Nanobody variants against a NIPSNAP domain-containing protein

The starting design is a 122-residue nanobody that sits across helices and strands of its target, a NIPSNAP domain-containing protein from Pseudomonadota. All structures and binding effects here come from computation, with nothing measured.

Target sequence: MPAVVVQYVSKPRPGSSLETIMQISKEAAALWRKHGAEVSYWSVVGGEIGNLVFVVRFESFETYGRCMSAIAADPATMEWQAKRLKAGQAEWVRANTAFEIEI

Starting nanobody: EVQLVESGGGVVQPGGSLRLSCAASGFTLSDFNNYWYRQAAGIERELIASIFVGGLKYYVDSVKGRFTISRDNSENTMYLQMNSLRAEDTGLYYCASSSEDFLFLDDGKLYWGQGTLVTVSS

The predicted pose of the binder on its target:
């Protein structure tokens, strides 16, 4: 069964605190992992240099659907969103949802 | 205001067919990822089908070959054609939509309809 990934791309604002960005991102990672997703975080060093990529990986379409529904329903998600917006440290760039192509 | 309204649920015998509709307002369906979920009594909602912004369609194995998701952009409505229905397909069916970045949007939501009930019984 093909894996699914969602990539959340952000850009630190001028003068932002990397320490604050990392703390908020660790909290998001804990939230996704609580709901059974795999999470990794990437710093772009070629291409769109300086962007950060928060990657959520799901083993299957079924897992993707379950995790998306569960995290959307978790009160902690809205609490995290409020914290992220208040901190104002990074600009949202885009999200990519992709399915693994078997090769 | 974003709104999704399902219709087309009902009672049907095993082997029968139903067509569910999900009419959207306040946004354009084809700009969003769109989903059908279902919920049997005592079980959490499960994703069963999706149609993504590029038109690609995905199904869980339990419905593959029996269910078809589609979208009519002129009516801003998506559909779930359900054929060869089985007792295990009984449940409350929800349409849902998300923007590409639903977790990181300011209003960050997976948008839901209210559900339409499908009962498959002999």

Numbering is sequential along each chain and follows no antibody scheme. The binder's Tyr35, Tyr37 and Leu47 lie along the target helix bearing Phe61, Tyr64 and Gly65, while Ser50, Phe52 and Tyr58 of its CDR2 loop cover target Phe61 and Phe99. In its CDR3 loop, Phe102, Leu103 and Phe104 meet a largely nonpolar target surface that includes Tyr8, Trp32, Met68, Trp80 and Trp92.

Each candidate is built on the current lead, initially the starting design, and compared with it. Replacements carry forward only when their candidate takes the lead.

1. Does Y58I with L105S reduce how well the binder holds the target? No, the predicted hold is about the same. Ile58 covers target Phe61 and Phe99 as the tyrosine does. In CDR3, Ser105 loses the backbone hydrogen bond that leucine makes to target Gln81, but binder Phe102 gains one to the same residue, which may compensate.

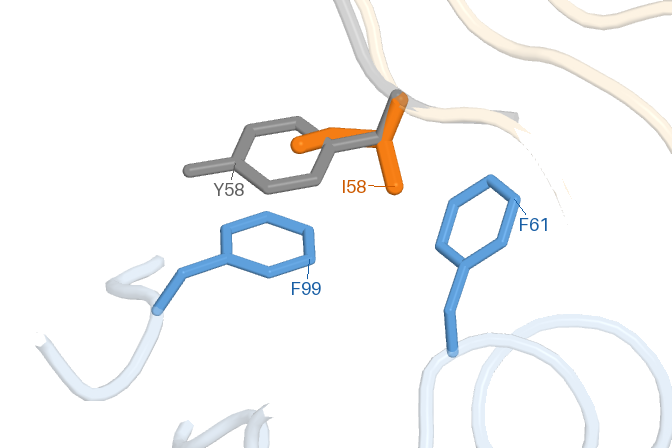
Y58I beside target Phe61 and Phe99, with the old side chain gray, the new one orange and target residues blue. Each close-up shows one of several predicted models, with close polar atoms joined by dashes; the description keeps to bonds found in a majority of the models.

2. True or false: Y59P strengthens binding to the target. False; predicted binding gets far weaker. Tyr59 in CDR2 only grazes target Phe61, and the proline variant cannot be placed reliably, so contacts offer no explanation. Proline restricts the backbone and lacks an amide hydrogen, so it may distort the strand carrying binder Tyr58 and Val60.

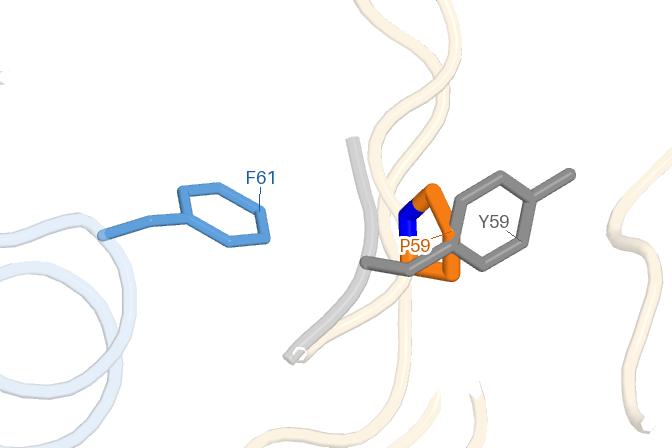
Y59P beside target Phe61.

3. Does S50F with F52Y hurt binding? Yes, it is predicted to hurt badly. In the current lead, these CDR2 residues rest on target Phe61 and Phe99 respectively, but the candidate has no dependable bound arrangement. A ring may be too large for the serine's space, though the two replacements cannot be judged separately.

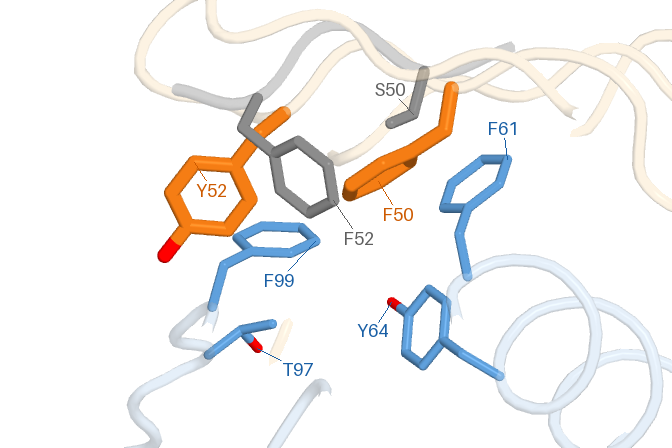
S50F and F52Y with target Phe61, Tyr64, Thr97 and Phe99.

4. Does L103F with L105S loosen the binder's hold? No, the predicted hold becomes far firmer, and this candidate takes the lead. Phe103 keeps leucine's contacts with target Tyr8, Trp32 and Gln81 and adds Ala28, Leu31, Ile71, Thr77 and Trp80. Binder Ser105 trades its backbone bond to target Gln81 for contact with Trp92, while binder Phe102 gains a backbone bond to Gln81. Better filling of a nonpolar pocket is a plausible reason, though the gain belongs to the pair.

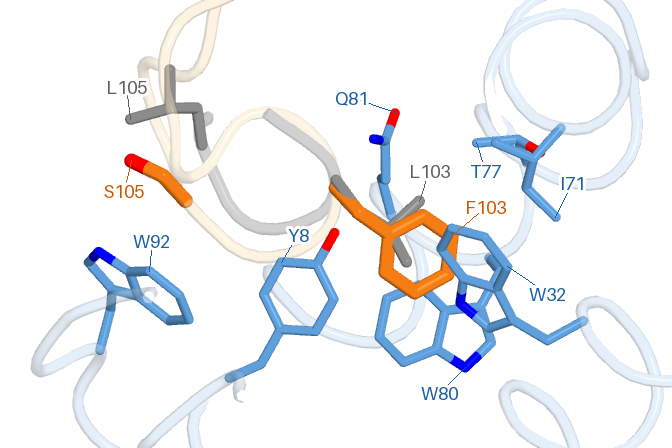
L103F and L105S with target Tyr8, Trp32, Ile71, Trp80, Gln81 and Trp92.

5. True or false: S50Y improves binding. False; modelled binding gets much weaker. Tyr50 still touches target Phe61, but binder Tyr35 loses both its hydrogen bond and its packing with target Tyr64, and binder Tyr37 no longer presses on target Gly65. The bulky ring probably wedges this face of the nanobody away from the helix.

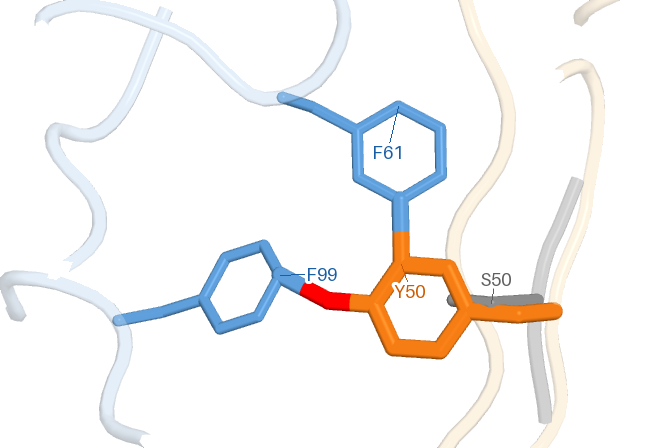
S50Y beside target Phe61 and Phe99.

6. Does F103I with D106I hurt binding? Yes, predicted binding suffers. Ile103 retains only target Trp32, Ile71 and Thr77 from the ring's many partners. Ile106 stays against target Leu85 but cannot form aspartate's salt bridge with target Arg84, and binder Ser105 switches from Trp92 back to Gln81. The emptier pocket, the missing charge or both could be responsible.

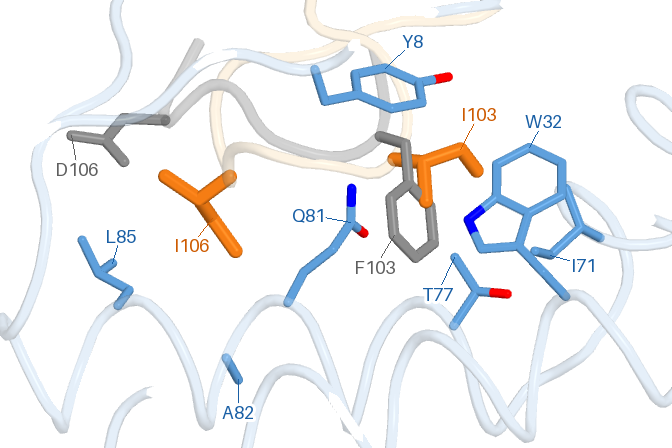
F103I and D106I with target Tyr8, Trp32, Ile71, Thr77, Gln81 and Leu85.

7. Does F102L reduce the hold on the target? Yes, the computed hold is greatly reduced. Phe102 spans target Met68, Ile71 and Ala72 on one helix, whereas leucine reaches only Met68. The backbone bond to target Gln81 survives, but binder Ser105 leaves target Trp92. This patch seems to need a broader side chain than leucine.

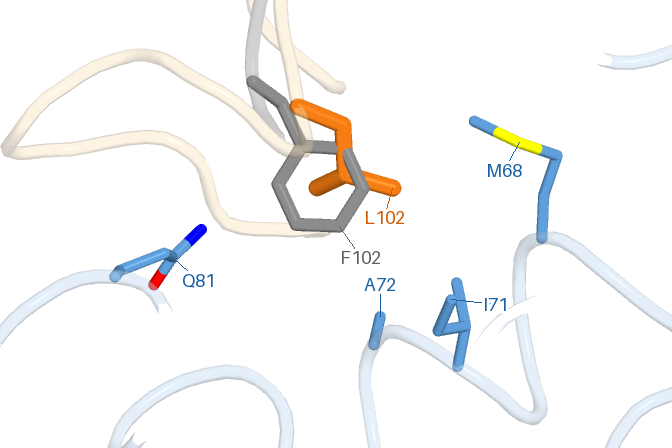
F102L with target Met68, Ile71, Ala72 and Gln81.

8. True or false: F102W strengthens binding. True, predicted binding improves, and Trp102 joins the current lead. Like phenylalanine, it lies on target Met68, Ile71 and Ala72 and bonds through the backbone to Gln81, while binder Leu110 loses touch with Ala72. With no new partners to explain the gain, the larger ring may simply cover the same patch more fully.

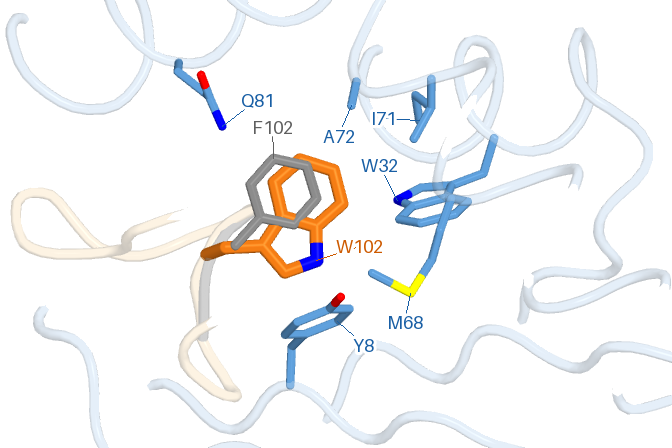
F102W with target Tyr8, Trp32, Met68, Ile71, Ala72 and Gln81.

9. Does W102E hurt binding? Yes, the predicted loss is large. Glutamate keeps the backbone bond to target Gln81 but none of the packing on Met68, Ile71 and Ala72. Binder Glu100 also loses target Ala95, and binder Phe104 loses target Trp92. A charged group is costly to strip of water, which probably makes it a poor match for this nonpolar patch.

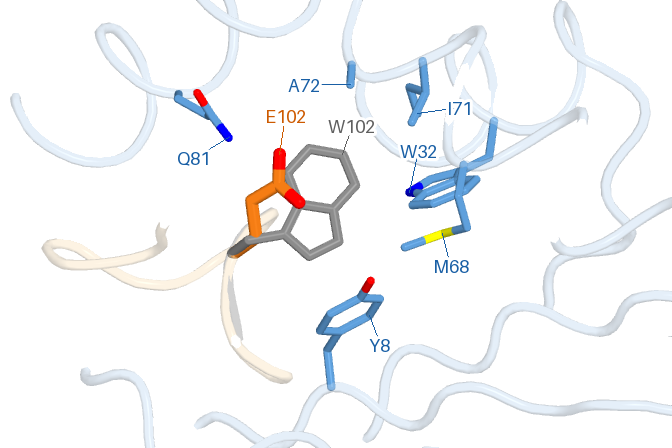
W102E with target Tyr8, Trp32, Met68, Ile71, Ala72 and Gln81.

10. Does Y59W with F103M weaken the binder's grip? Yes, the modelled grip is weaker. Trp59, like tyrosine, only brushes target Phe61, which binder Phe52 now also contacts. Met103 keeps much of the pocket but misses target Tyr8, Ala28 and Leu31. A flexible chain may fill that space less well than a ring, though a cost from Y59W cannot be excluded.

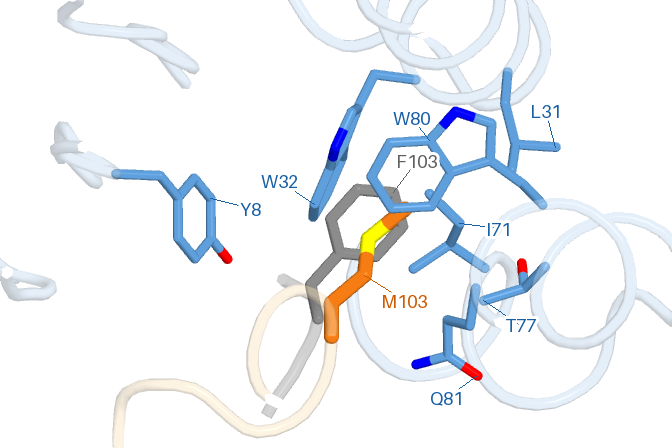
F103M with target Tyr8, Leu31, Trp32, Ile71, Thr77 and Trp80.

11. True or false: S50T strengthens binding to the target. False; predicted binding is essentially unchanged. Threonine meets target Phe61 just as serine does. Set beside S50Y, this suggests room for an extra methyl group but not for a ring.

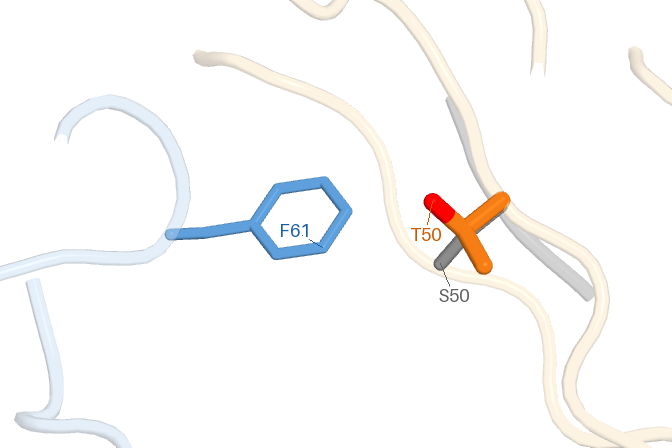
S50T beside target Phe61.

12. Does F103T hurt binding? Yes, computed binding is far weaker. Thr103 gains a hydrogen bond to target Tyr8 and keeps the backbone bond to Gln81, but its packing shrinks to Trp32 alone. Binder Glu100 also loses its hydrogen bonds to target Thr97, and binder Phe104 its packing against target Arg84. One new polar contact apparently cannot make up for a vacated pocket.

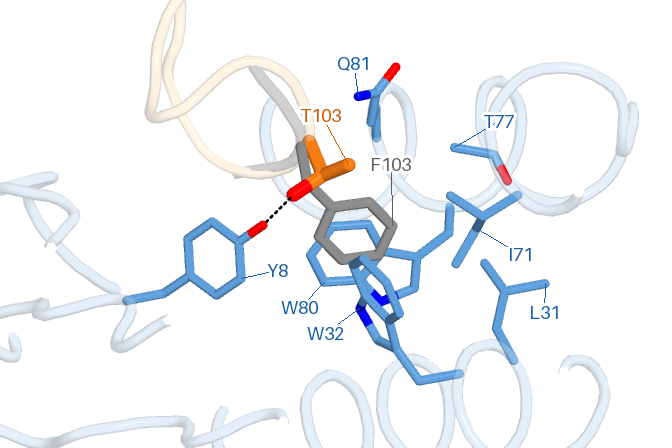
F103T with target Tyr8, Leu31, Trp32, Ile71, Trp80 and Gln81.

13. Does S98I reduce how well the binder holds on? No, the predicted hold becomes firmer, and this candidate is now the current lead. Ser98 in CDR3 has no lasting target contact, whereas isoleucine reaches target Met68. Binder Trp102 adds target Trp32 and Thr77, and binder Leu110 regains Ala72, although binder Phe52 loses target Tyr64. The branched side chain probably extends the nonpolar cluster and helps seat the loop.

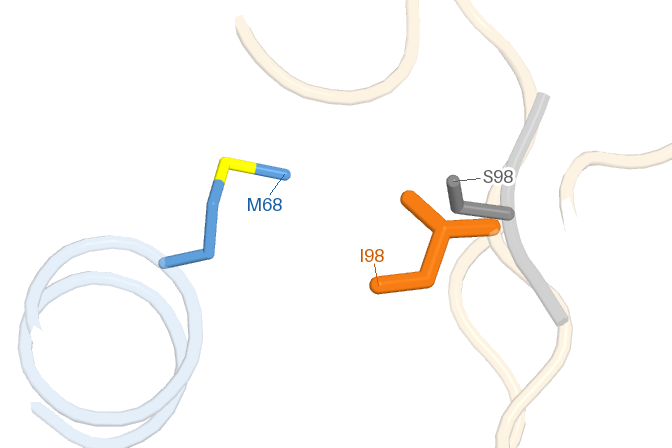
S98I beside target Met68.

14. True or false: D101R with F103I improves binding. False; binding is predicted to fall sharply. Asp101 only skims target Ala95, while arginine rests on target Trp92. Ile103 gives up target Ala28, Trp32 and the backbone bond to Gln81, and binder Glu100 and Trp102 lose target Ala95 and Trp32 respectively. Both candidates with Ile103 fare poorly, which suggests an underfilled pocket, but neither tests it alone.

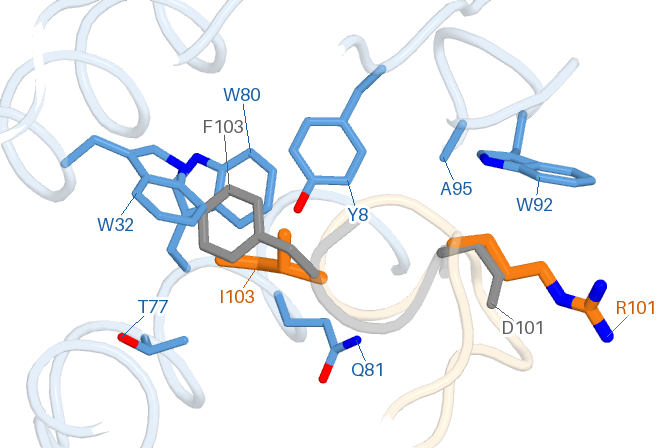
D101R and F103I with target Tyr8, Trp32, Trp80, Gln81, Trp92 and Ala95.

15. Does F103L with F104L hurt binding? Yes, it lowers predicted binding. Leu103 touches only target Trp32. Leu104 keeps target Tyr8, Trp92 and the backbone bond to Arg84, but no longer lies against Trp80 or Arg84. Binder Ile98 and Trp102 also slip from target Met68 and Trp32 respectively. Nonpolar character alone seems insufficient for this pair of positions.

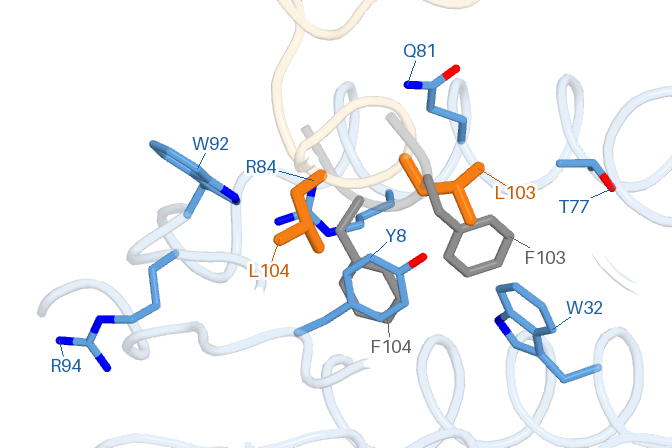
F103L and F104L with target Tyr8, Trp32, Thr77, Gln81, Arg84 and Trp92.

16. Does D106P loosen the hold on the target? No, the expected hold is about the same. Both residues touch target Leu85, and in the current lead Asp106 shows no salt bridge for proline to forfeit. This part of CDR3 appears to tolerate a constrained backbone.

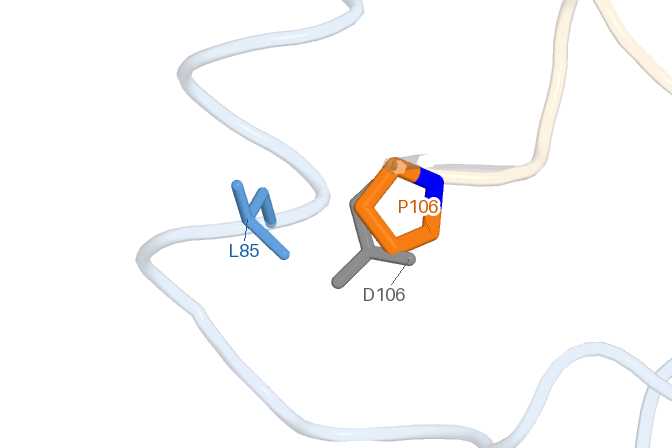
D106P beside target Leu85.

17. True or false: Y58I on its own strengthens binding. False; modelled binding is essentially unchanged. Isoleucine preserves tyrosine's contacts with target Phe61 and Phe99, as in the first candidate. Nonpolar bulk seems sufficient here, without the ring or its hydroxyl.

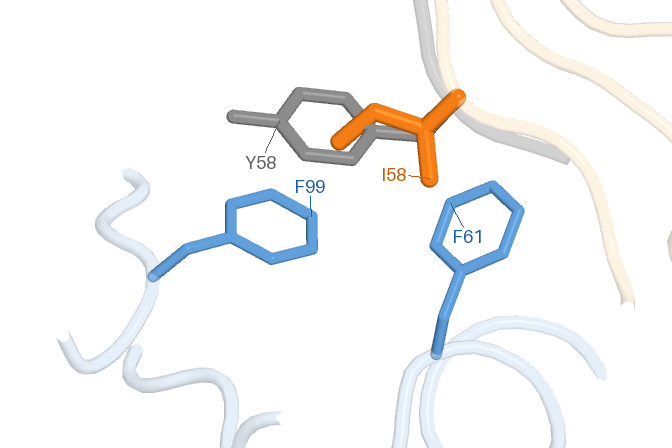
Y58I beside target Phe61 and Phe99.

18. Does I98L with E100R hurt binding? Yes, predicted binding is weaker. Leu98 scarcely reaches target Met68. Glu100 lies against target Ala95 and Asn96 and hydrogen-bonds to Thr97, whereas arginine only brushes Tyr8 and Ala95. Binder Phe52 regains target Tyr64, but binder Asp61 loses a backbone bond to target Glu62. Both replacements give up contacts, so either could contribute.

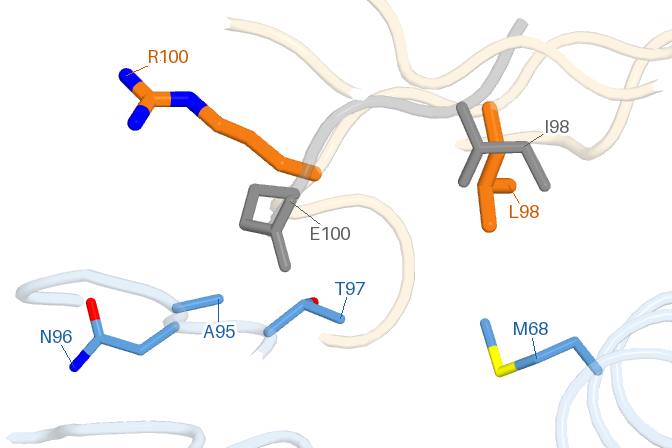
I98L and E100R with target Met68, Ala95, Asn96 and Thr97.

19. Does E100T reduce the binder's hold? Yes, the computed hold is reduced. Threonine stays against target Ala95 and Asn96 but loses glutamate's hydrogen bonds to the backbone and side chain of target Thr97. Binder Trp102 also loses target Trp32. Glutamate's reach and its hydrogen-bond-accepting carboxylate probably both suit this strand.

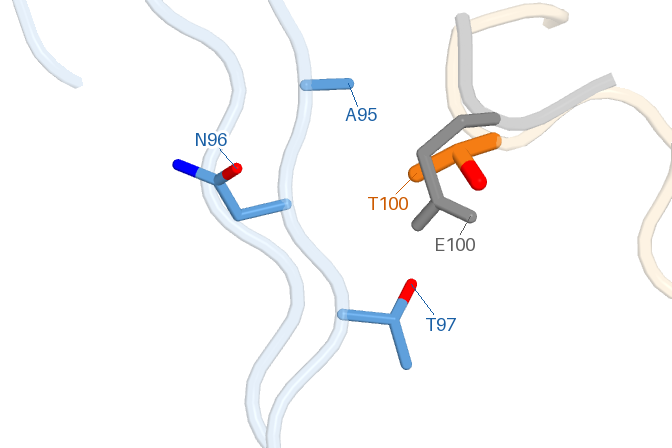
E100T with target Ala95, Asn96 and Thr97.

The best design overall carries S98I, F102W, L103F and L105S. It is predicted to bind far better than the starting design, and its interface is modelled with confidence.

Final sequence: EVQLVESGGGVVQPGGSLRLSCAASGFTLSDFNNYWYRQAAGIERELIASIFVGGLKYYVDSVKGRFTISRDNSENTMYLQMNSLRAEDTGLYYCASISEDWFFSDDGKLYWGQGTLVTVSS

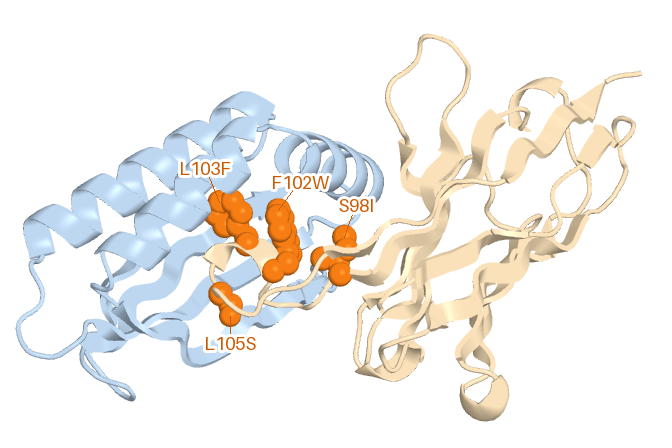
The final complex, with the target pale blue, the binder pale orange and side chains that differ from the start as orange spheres.

The predictions favor a binder whose CDR3 presents a run of aromatic rings. Position 102 does best with tryptophan over target Met68, Ile71 and Ala72, and position 103 with phenylalanine in the pocket lined by target Tyr8, Trp32 and Trp80. Binder Phe104 continues the cluster toward target Arg84 and Trp92, though it is never varied alone. Backbone hydrogen bonds to target Gln81 and Arg84 accompany these rings. Nearby, the predictions favor isoleucine at 98 against target Met68 and glutamate at 100 bonded to target Thr97.

Beside the target helix bearing Phe61 and Tyr64, they favor a small serine or threonine at binder position 50, with binder Tyr35 and Tyr37 seated on the helix. Isoleucine at binder position 58 and proline at 106 are tolerated without predicted gain. The binder choices to avoid are a bulky ring at 50, proline at 59, smaller or polar side chains in place of the rings at 102 and 103, and replacements at 100 that surrender its hydrogen bonds.